# Mutating a minibinder against a DUF5880 domain-containing protein

Target, a DUF5880 domain-containing protein: MNKAILIREKFGDVVEIDLDISPHKNEIFKIVEGRQTFIGQWPDIDVVIMKPEDGKVKNENTLPPPFDTEDVYGKILLVRMDEHSEPQDFTLEEFKSFCLRHKRLPV

Starting minibinder: MKQPAPGIFIREEGNKLSVLVKNDGEKKEIILDQPPKGFSKKELKEMALRSVPELSDVAQKKAREAILRVVSLFLITRNN

The two are predicted to dock like this:
């Protein structure tokens, strides 16, 4: 079990969850409510970004750059993976800090 | 000076993953087969390593590791 970030469709609806990526549990499918696919990765923080393949409701939240131009339907799941492809904690505090750094950088 | 934000874009089409490293424009295409049912997490990671032998020439170790993380997670999520 590791901490992960779930960004729900309503603006500002960002929560920290406990996630188990064990293959037989299929928890990611349940959390994003469908077959998951990938948007990308922020390599400086090792966070992988997932969404449902066939999301129905537009997500009102904007991802930090460079994914700030992505139109996403459905829930977005953020998972940190280490250099050995093992899940690591990614907390809401860390995500908020990351978001703030991006707002300061484009000046 | 404004600096571009680092990012690795990933797109899935069928059994293909397209990986684009935003900052240098490097694009890699990785073809992934459906993993066999019953593979353990360790076996799926070994399959991921075999699926990306062409990445041995990627100049940046961090970029190679980032692609491997995505491939590993892809295989785990497709192995019900």
């Amino acid at each position: 079990m590791n901490k992960a970030i779930l960004i729900r469709e309503k603006f500002g609806d960002v929560v920290e969850i406990d996630l188990d990526i064990s293959p037989h549990k299929n928890e990611i499918f349940k959390i994003v409510e469908g077959r998951q696919t990938f948007i990308g990765q922020w390599p400086d923080i090792d966070v992988v970004i997932m969404k449902p393949e066939d999301g129905k409701v537009k997500n009102e939240n904007t991802l930090p750059p460079p994914f700030d131009t992505e139109d996403v339907y459905g829930k977005i799941l953020l998972v940190r993976m280490d250099e050995h492809s093992e899940p690591q904690d990614f907390t809401l505090e860390e995500f908020k800090s990351f978001c703030l750094r991006h707002k300061r950088l484009p000046v | 000076m404004k600096q571009p934000a680092p990012g690795i874009f990933i797109r899935e089409e069928g059994n293909k993953l397209s990986v684009l490293v935003k900052n240098d424009g490097e694009k890699k295409e990785i073809i992934l087969d459906q993993p066999p049912k019953g593979f353990s997490k360790k076996e799926l990671k070994e399959m991921a390593l075999r699926s990306v032998p062409e990445l041995s020439d990627v100049a940046q170790k961090k970029a190679r590791e980032a692609i491997l993380r995505v491939v590993s997670l892809f295989l785990i999520t497709r192995n019900n």

All structures and outcomes here came from computed predictions, with no affinities measured.

1. The first round paired I76->M with R78->D in the binder's second helix, and predicted binding stayed about the same. Methionine kept isoleucine's contact with target I21 but lost P23. Aspartate removed a positive charge near target R35, but also gave up a hydrogen bond to the target's Q36 backbone. Gains and losses may have cancelled, and the starting design remained the baseline.

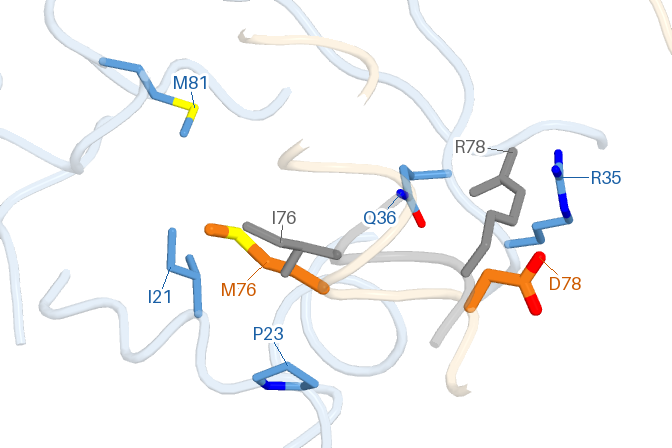
I76->M and R78->D near target I21, P23, R35 and Q36, with old side chains gray, new ones orange and target residues blue. Dashes in these pictures mark polar contacts in a single prediction; the description keeps to bonds found in a majority of the models.

2. With P6->L in a loop and R78->K in the second helix, predicted affinity fell sharply. Proline had rested against target P43 and D44, and arginine against R35. The variant could not be placed reliably on the target, leaving it unclear which mutation did the damage.

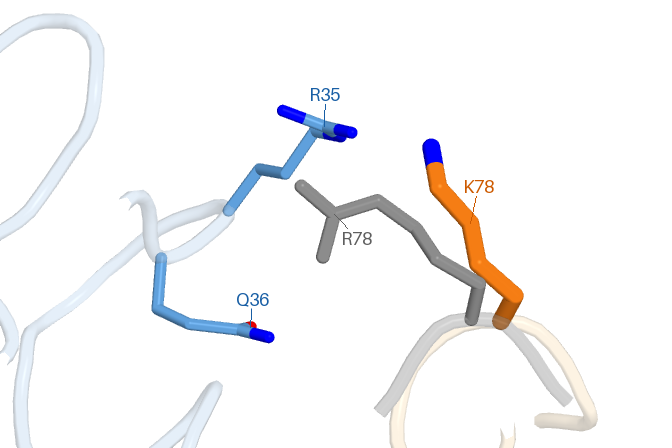
R78->K beside target R35 and Q36.

3. I10->R, in the second strand, made predicted binding much weaker. Isoleucine had packed against target F38 and G40 while its backbone paired with I39. No dependable structure emerged for the variant, but a long, charged side chain probably suited this nonpolar patch poorly.

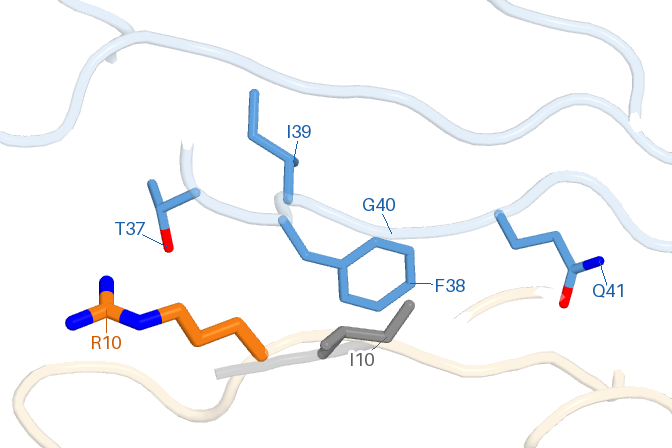
I10->R along the target strand from T37 to Q41.

4. P4->I in the first strand and N79->D in the tail together raised predicted affinity greatly. Proline had made no lasting contact, whereas isoleucine lay against target G40 and formed a backbone hydrogen bond with Q41. Unlike proline, isoleucine has a backbone NH, which may have helped the strands pair. Position 79 went from grazing target P23 to hydrogen bonding with H24. The binder also shifted, its K2 gaining target F38 and I39 as its I8 let go of target Q41. Both mutations entered the baseline, their separate contributions unknown.

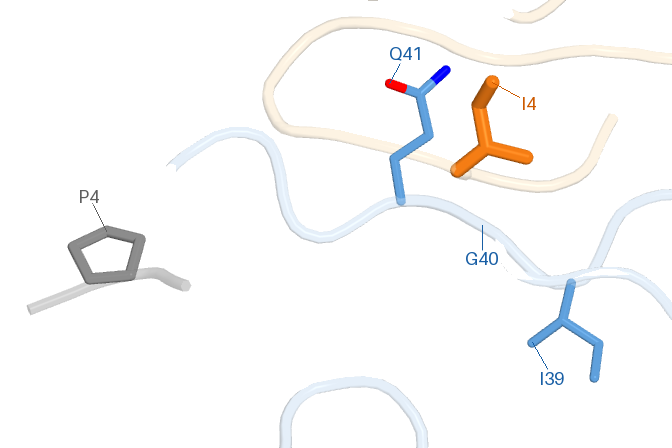
P4->I near target I39, G40 and Q41, with the old binder laid onto the new pose.

5. Combining S72->F in the second helix with D79->S left predicted binding far weaker. The old residues had hydrogen bonded to target S85 and H24, respectively. Without a trustworthy model of the new complex, the loss could not be traced to either bond.

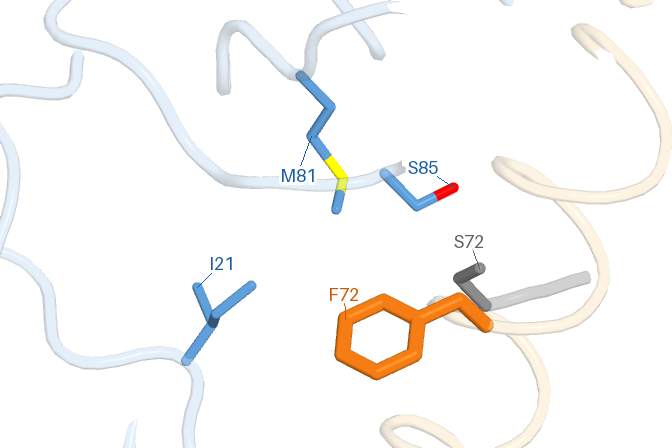
S72->F among target I21, M81 and S85.

6. Predicted affinity dropped steeply with K41->Q in the first helix. The mutation removed a positive charge, yet glutamine touched target P23 just as lysine had. Contacts moved elsewhere, including a lost hydrogen bond from binder F39 to target H24, but none clearly explained so large a fall.

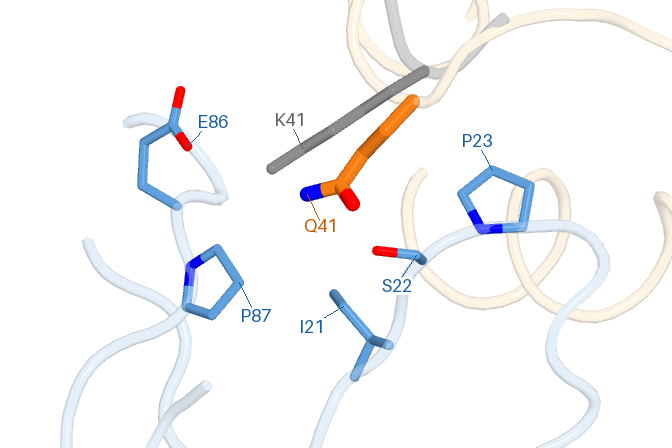
K41->Q near target I21, P23 and E86.

7. K45->N, one turn along that helix, also made predicted binding much weaker. Lysine had formed a salt bridge with target E86 and a hydrogen bond to the H84 backbone. The variant's placement was uncertain, but short, neutral asparagine probably lacked the reach and charge for that role.

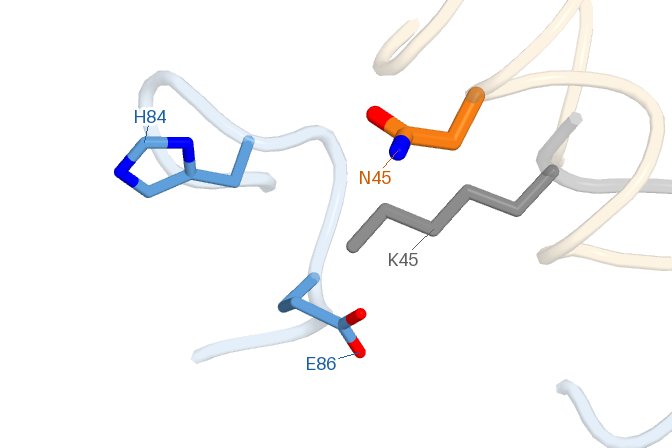
K45->N near target H84 and E86, with the variant laid onto the earlier design's pose.

8. K41->Q returned alongside the loop mutation Q60->T, and predicted affinity rose. Binder position 41 still leaned on target P23, while position 60 had no persistent target contact before or after. Only T60 distinguished this variant from round 6, and the contacts did not explain the reversal. The pair joined the baseline.

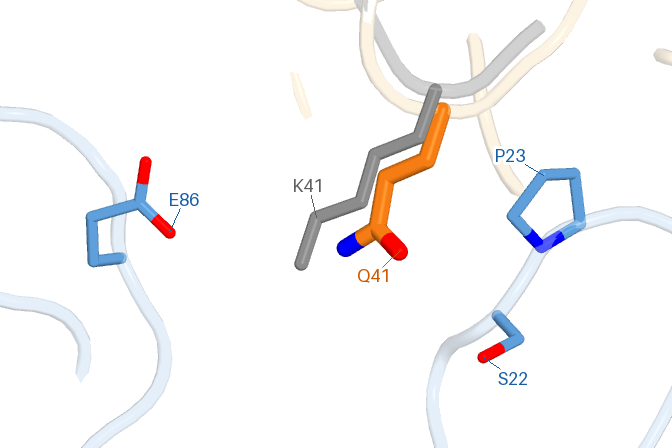
K41->Q beside target S22, P23 and E86.

9. R78->N weakened predicted binding. Despite their like charges, arginine had lain against target R35, and it had hydrogen bonded to Q36. Asparagine traded these contacts for a bond from its backbone to target N26. That exchange may have been costly, although aspartate had been tolerated here alongside I76->M on an earlier baseline.

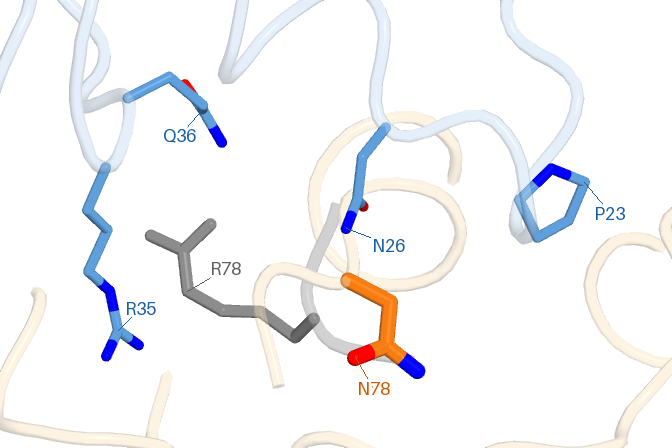
R78->N near target N26, R35 and Q36.

10. S72->F on its own strengthened predicted binding and was carried forward. Serine's hydrogen bond to target S85 gave way to a ring packed against I21, M81 and S85, plausibly covering nonpolar surface that serine could not reach. The fall in round 5 therefore seemed to reflect D79->S, the combination or the different baseline.

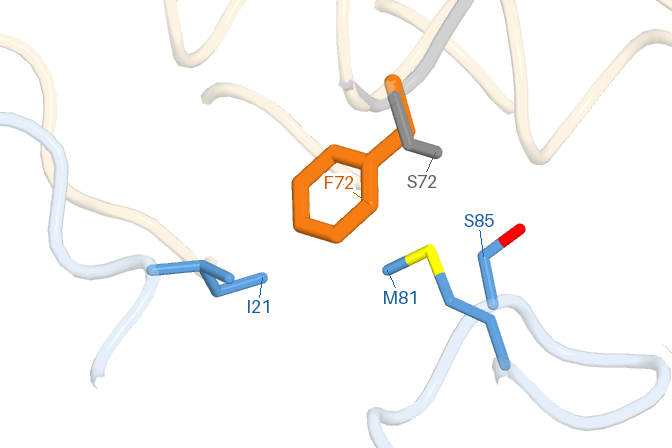
S72->F with target I21, M81 and S85.

11. Predicted affinity fell when K45->R was paired with N80->D at the binder's end. Arginine preserved the links to target E86 and H84 and added a hydrogen bond to the S85 backbone. Aspartate lost asparagine's hydrogen bond to target N26, and binder T77 lost its bond to target Q36. These losses may have outweighed a new salt bridge from binder D79 to target R35, but neither mutation was tested alone.

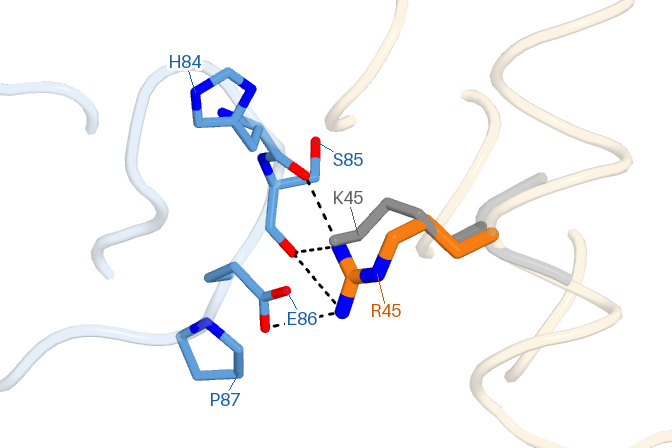
K45->R beside target H84, S85 and E86.

12. F39->L in a loop and A63->Q in the second helix gave stronger predicted binding, and both joined the baseline. Either residue at position 39 only brushed target P23, and position 63 never held a stable contact. The interface offered no explanation, though an effect within the binder was possible.

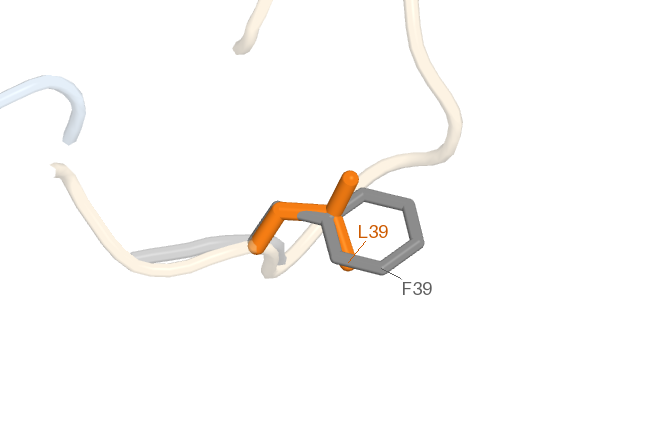
F39->L, with no target residue close enough to be drawn.

13. D79->M left predicted affinity essentially unchanged and was not kept. By this stage aspartate was resting on target P23 without its earlier bond to H24, and methionine did the same. That contact apparently did not require a charge.

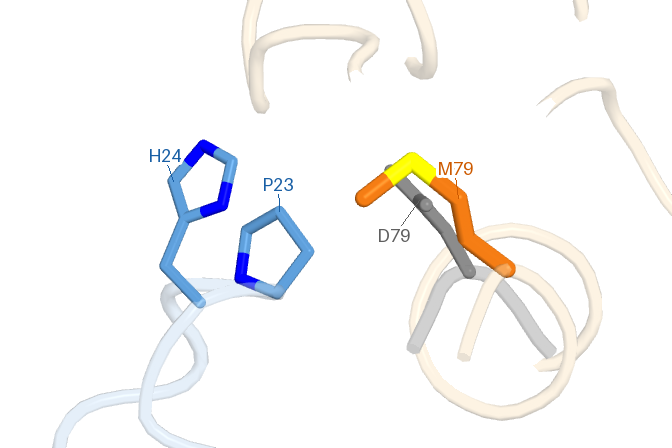
D79->M next to target P23 and H24.

14. R69->V, in the second helix, made little difference to predicted binding, so the baseline stood. Valine gave up a salt bridge to target D46 and hydrogen bonds to Q41, M81 and D82. It still packed against target V48 and M81 and kept the backbone bond to S85, suggesting that arginine's polar network added less than its appearance implied.

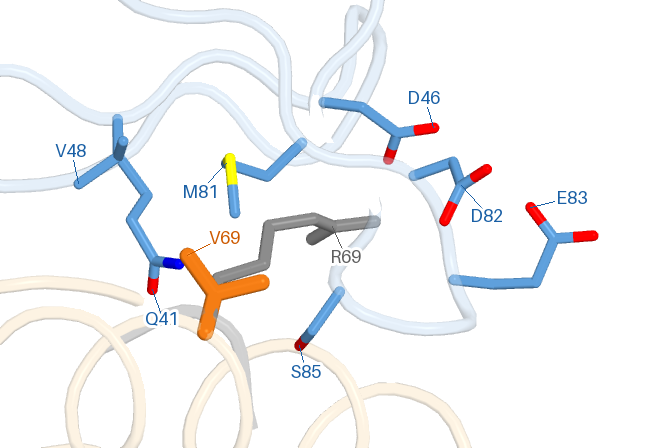
R69->V among target Q41, D46, V48 and M81.

15. A48->V in the first helix, together with R69->K, lowered predicted affinity. Lysine retained the salt bridge to target D46 but lost the bonds to Q41 and D82. Valine had shed those without penalty, so their loss alone was an unlikely cause. Binder position 48 made no lasting target contact in either form, and the responsible mutation remained unclear.

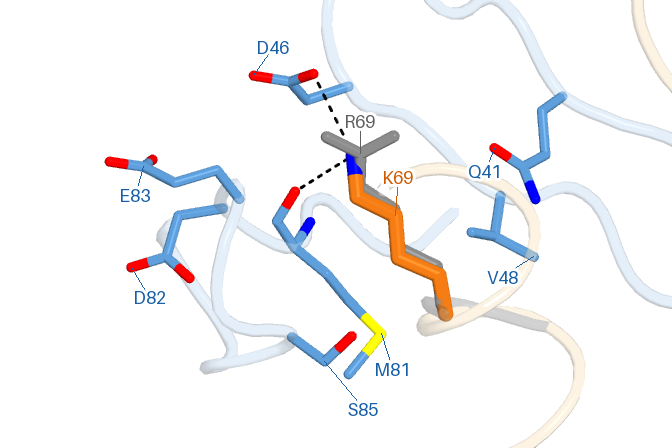
R69->K near target D46, V48, M81 and S85.

16. Predicted binding held roughly level with I4->Y and F74->A, and neither was adopted. Tyrosine kept the backbone pairing with target Q41, added a hydrogen bond to it and reached F38. In the second helix, alanine still touched target F38, as phenylalanine had. One ring may have compensated for removal of the other.

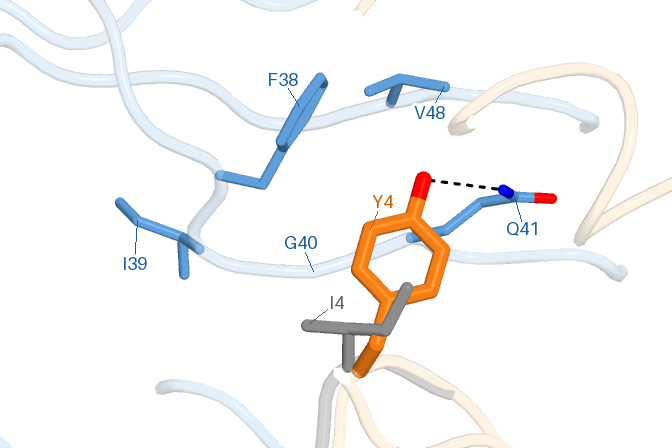
I4->Y beside target F38, G40 and Q41.

17. E65->Q in the second helix produced no clear change in predicted affinity, and the baseline kept glutamate. Both side chains sat against target E83, so removing a negative charge beside that acidic residue seemed to offer little.

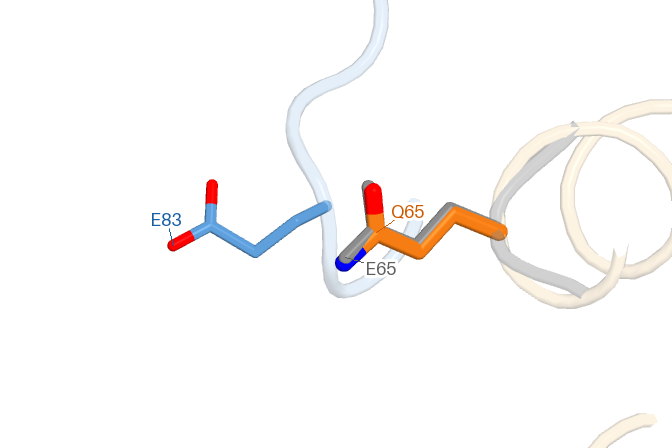
E65->Q next to target E83.

18. With L55->V in the first helix and D79->N, predicted binding was about as strong as before, and the baseline stayed put. Position 55 had no regular target partner, while asparagine maintained the contact with target P23. This again suggested that charge at binder position 79 was dispensable.

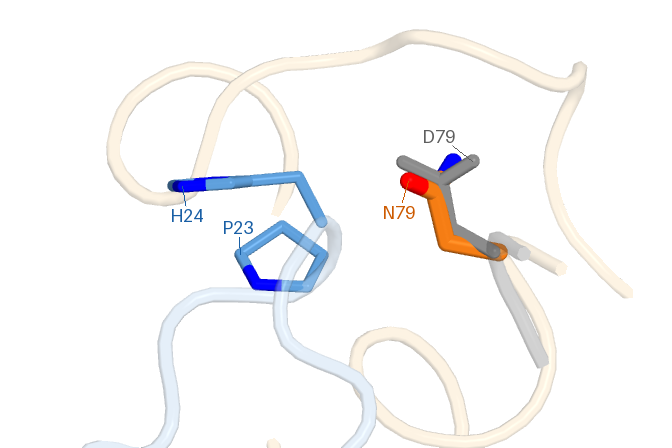
D79->N near target P23 and H24.

19. A66->Y and R69->Y, both in the second helix, sent predicted affinity sharply down. Y66 added contacts with target Q41, P43 and D46. Y69 still packed against target V48 and M81 but lost the D46 salt bridge and the bond to S85. Elsewhere, binder L68 and F74 lost target H84 and F38, though that had also happened harmlessly in round 14. Two bulky rings may have crowded this face of the helix, but the contacts did not settle the cause.

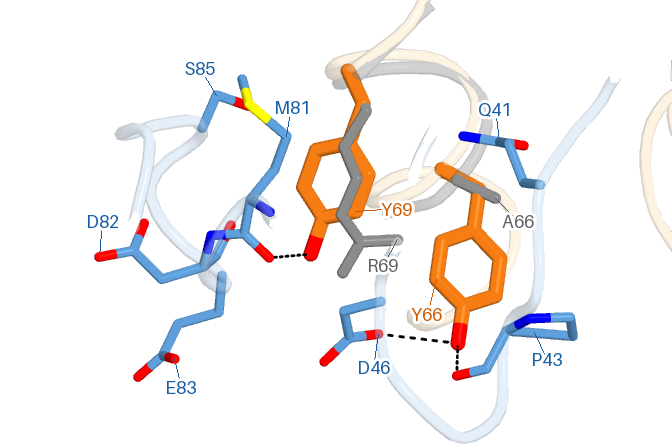
A66->Y and R69->Y among target Q41, P43, D46 and M81.

The best design overall was the baseline set in round 12, carrying P4->I, F39->L, K41->Q, Q60->T, A63->Q, S72->F and N79->D. Its interface was modelled with confidence, and its predicted binding was far stronger than the starting design's.

Final sequence: MKQIAPGIFIREEGNKLSVLVKNDGEKKEIILDQPPKGLSQKELKEMALRSVPELSDVATKKQREAILRVVFLFLITRDN

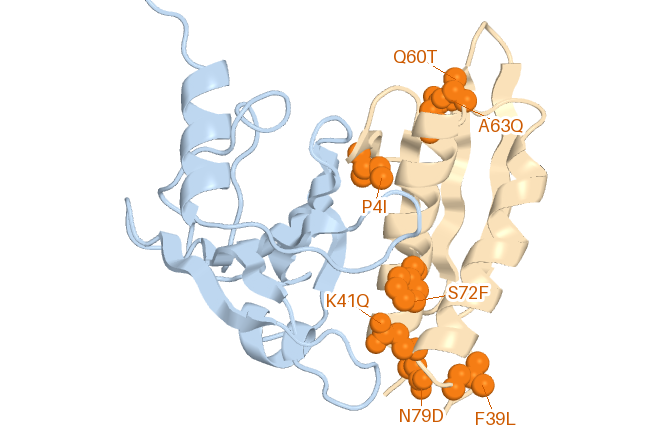
The final complex, with the target pale blue, the binder pale orange and side chains that differ from the start as orange spheres.

For this target, the predictions favor a binder that pairs with the strand around target F38 to Q41 and covers the neighboring nonpolar surface. That means a residue capable of backbone pairing at binder position 4, such as isoleucine or tyrosine, and a hydrophobic one at position 10. Along the binder's second helix, V70, L73 and F74 meet target F38, and I76 meets target I21 and P23. Phenylalanine is favored over serine at binder position 72, against target I21 and M81, while position 69 accepts either arginine or valine against target V48 and M81.

Around that core, the predictions favor lysine at binder position 45, reaching target H84 and E86, and arginine over asparagine at 78, beside target Q36. Binder positions 65 and 79 tolerate some uncharged replacements. The changes to avoid are arginine at 10, a short neutral side chain at 45, paired tyrosines at 66 and 69, and K41->Q without Q60->T.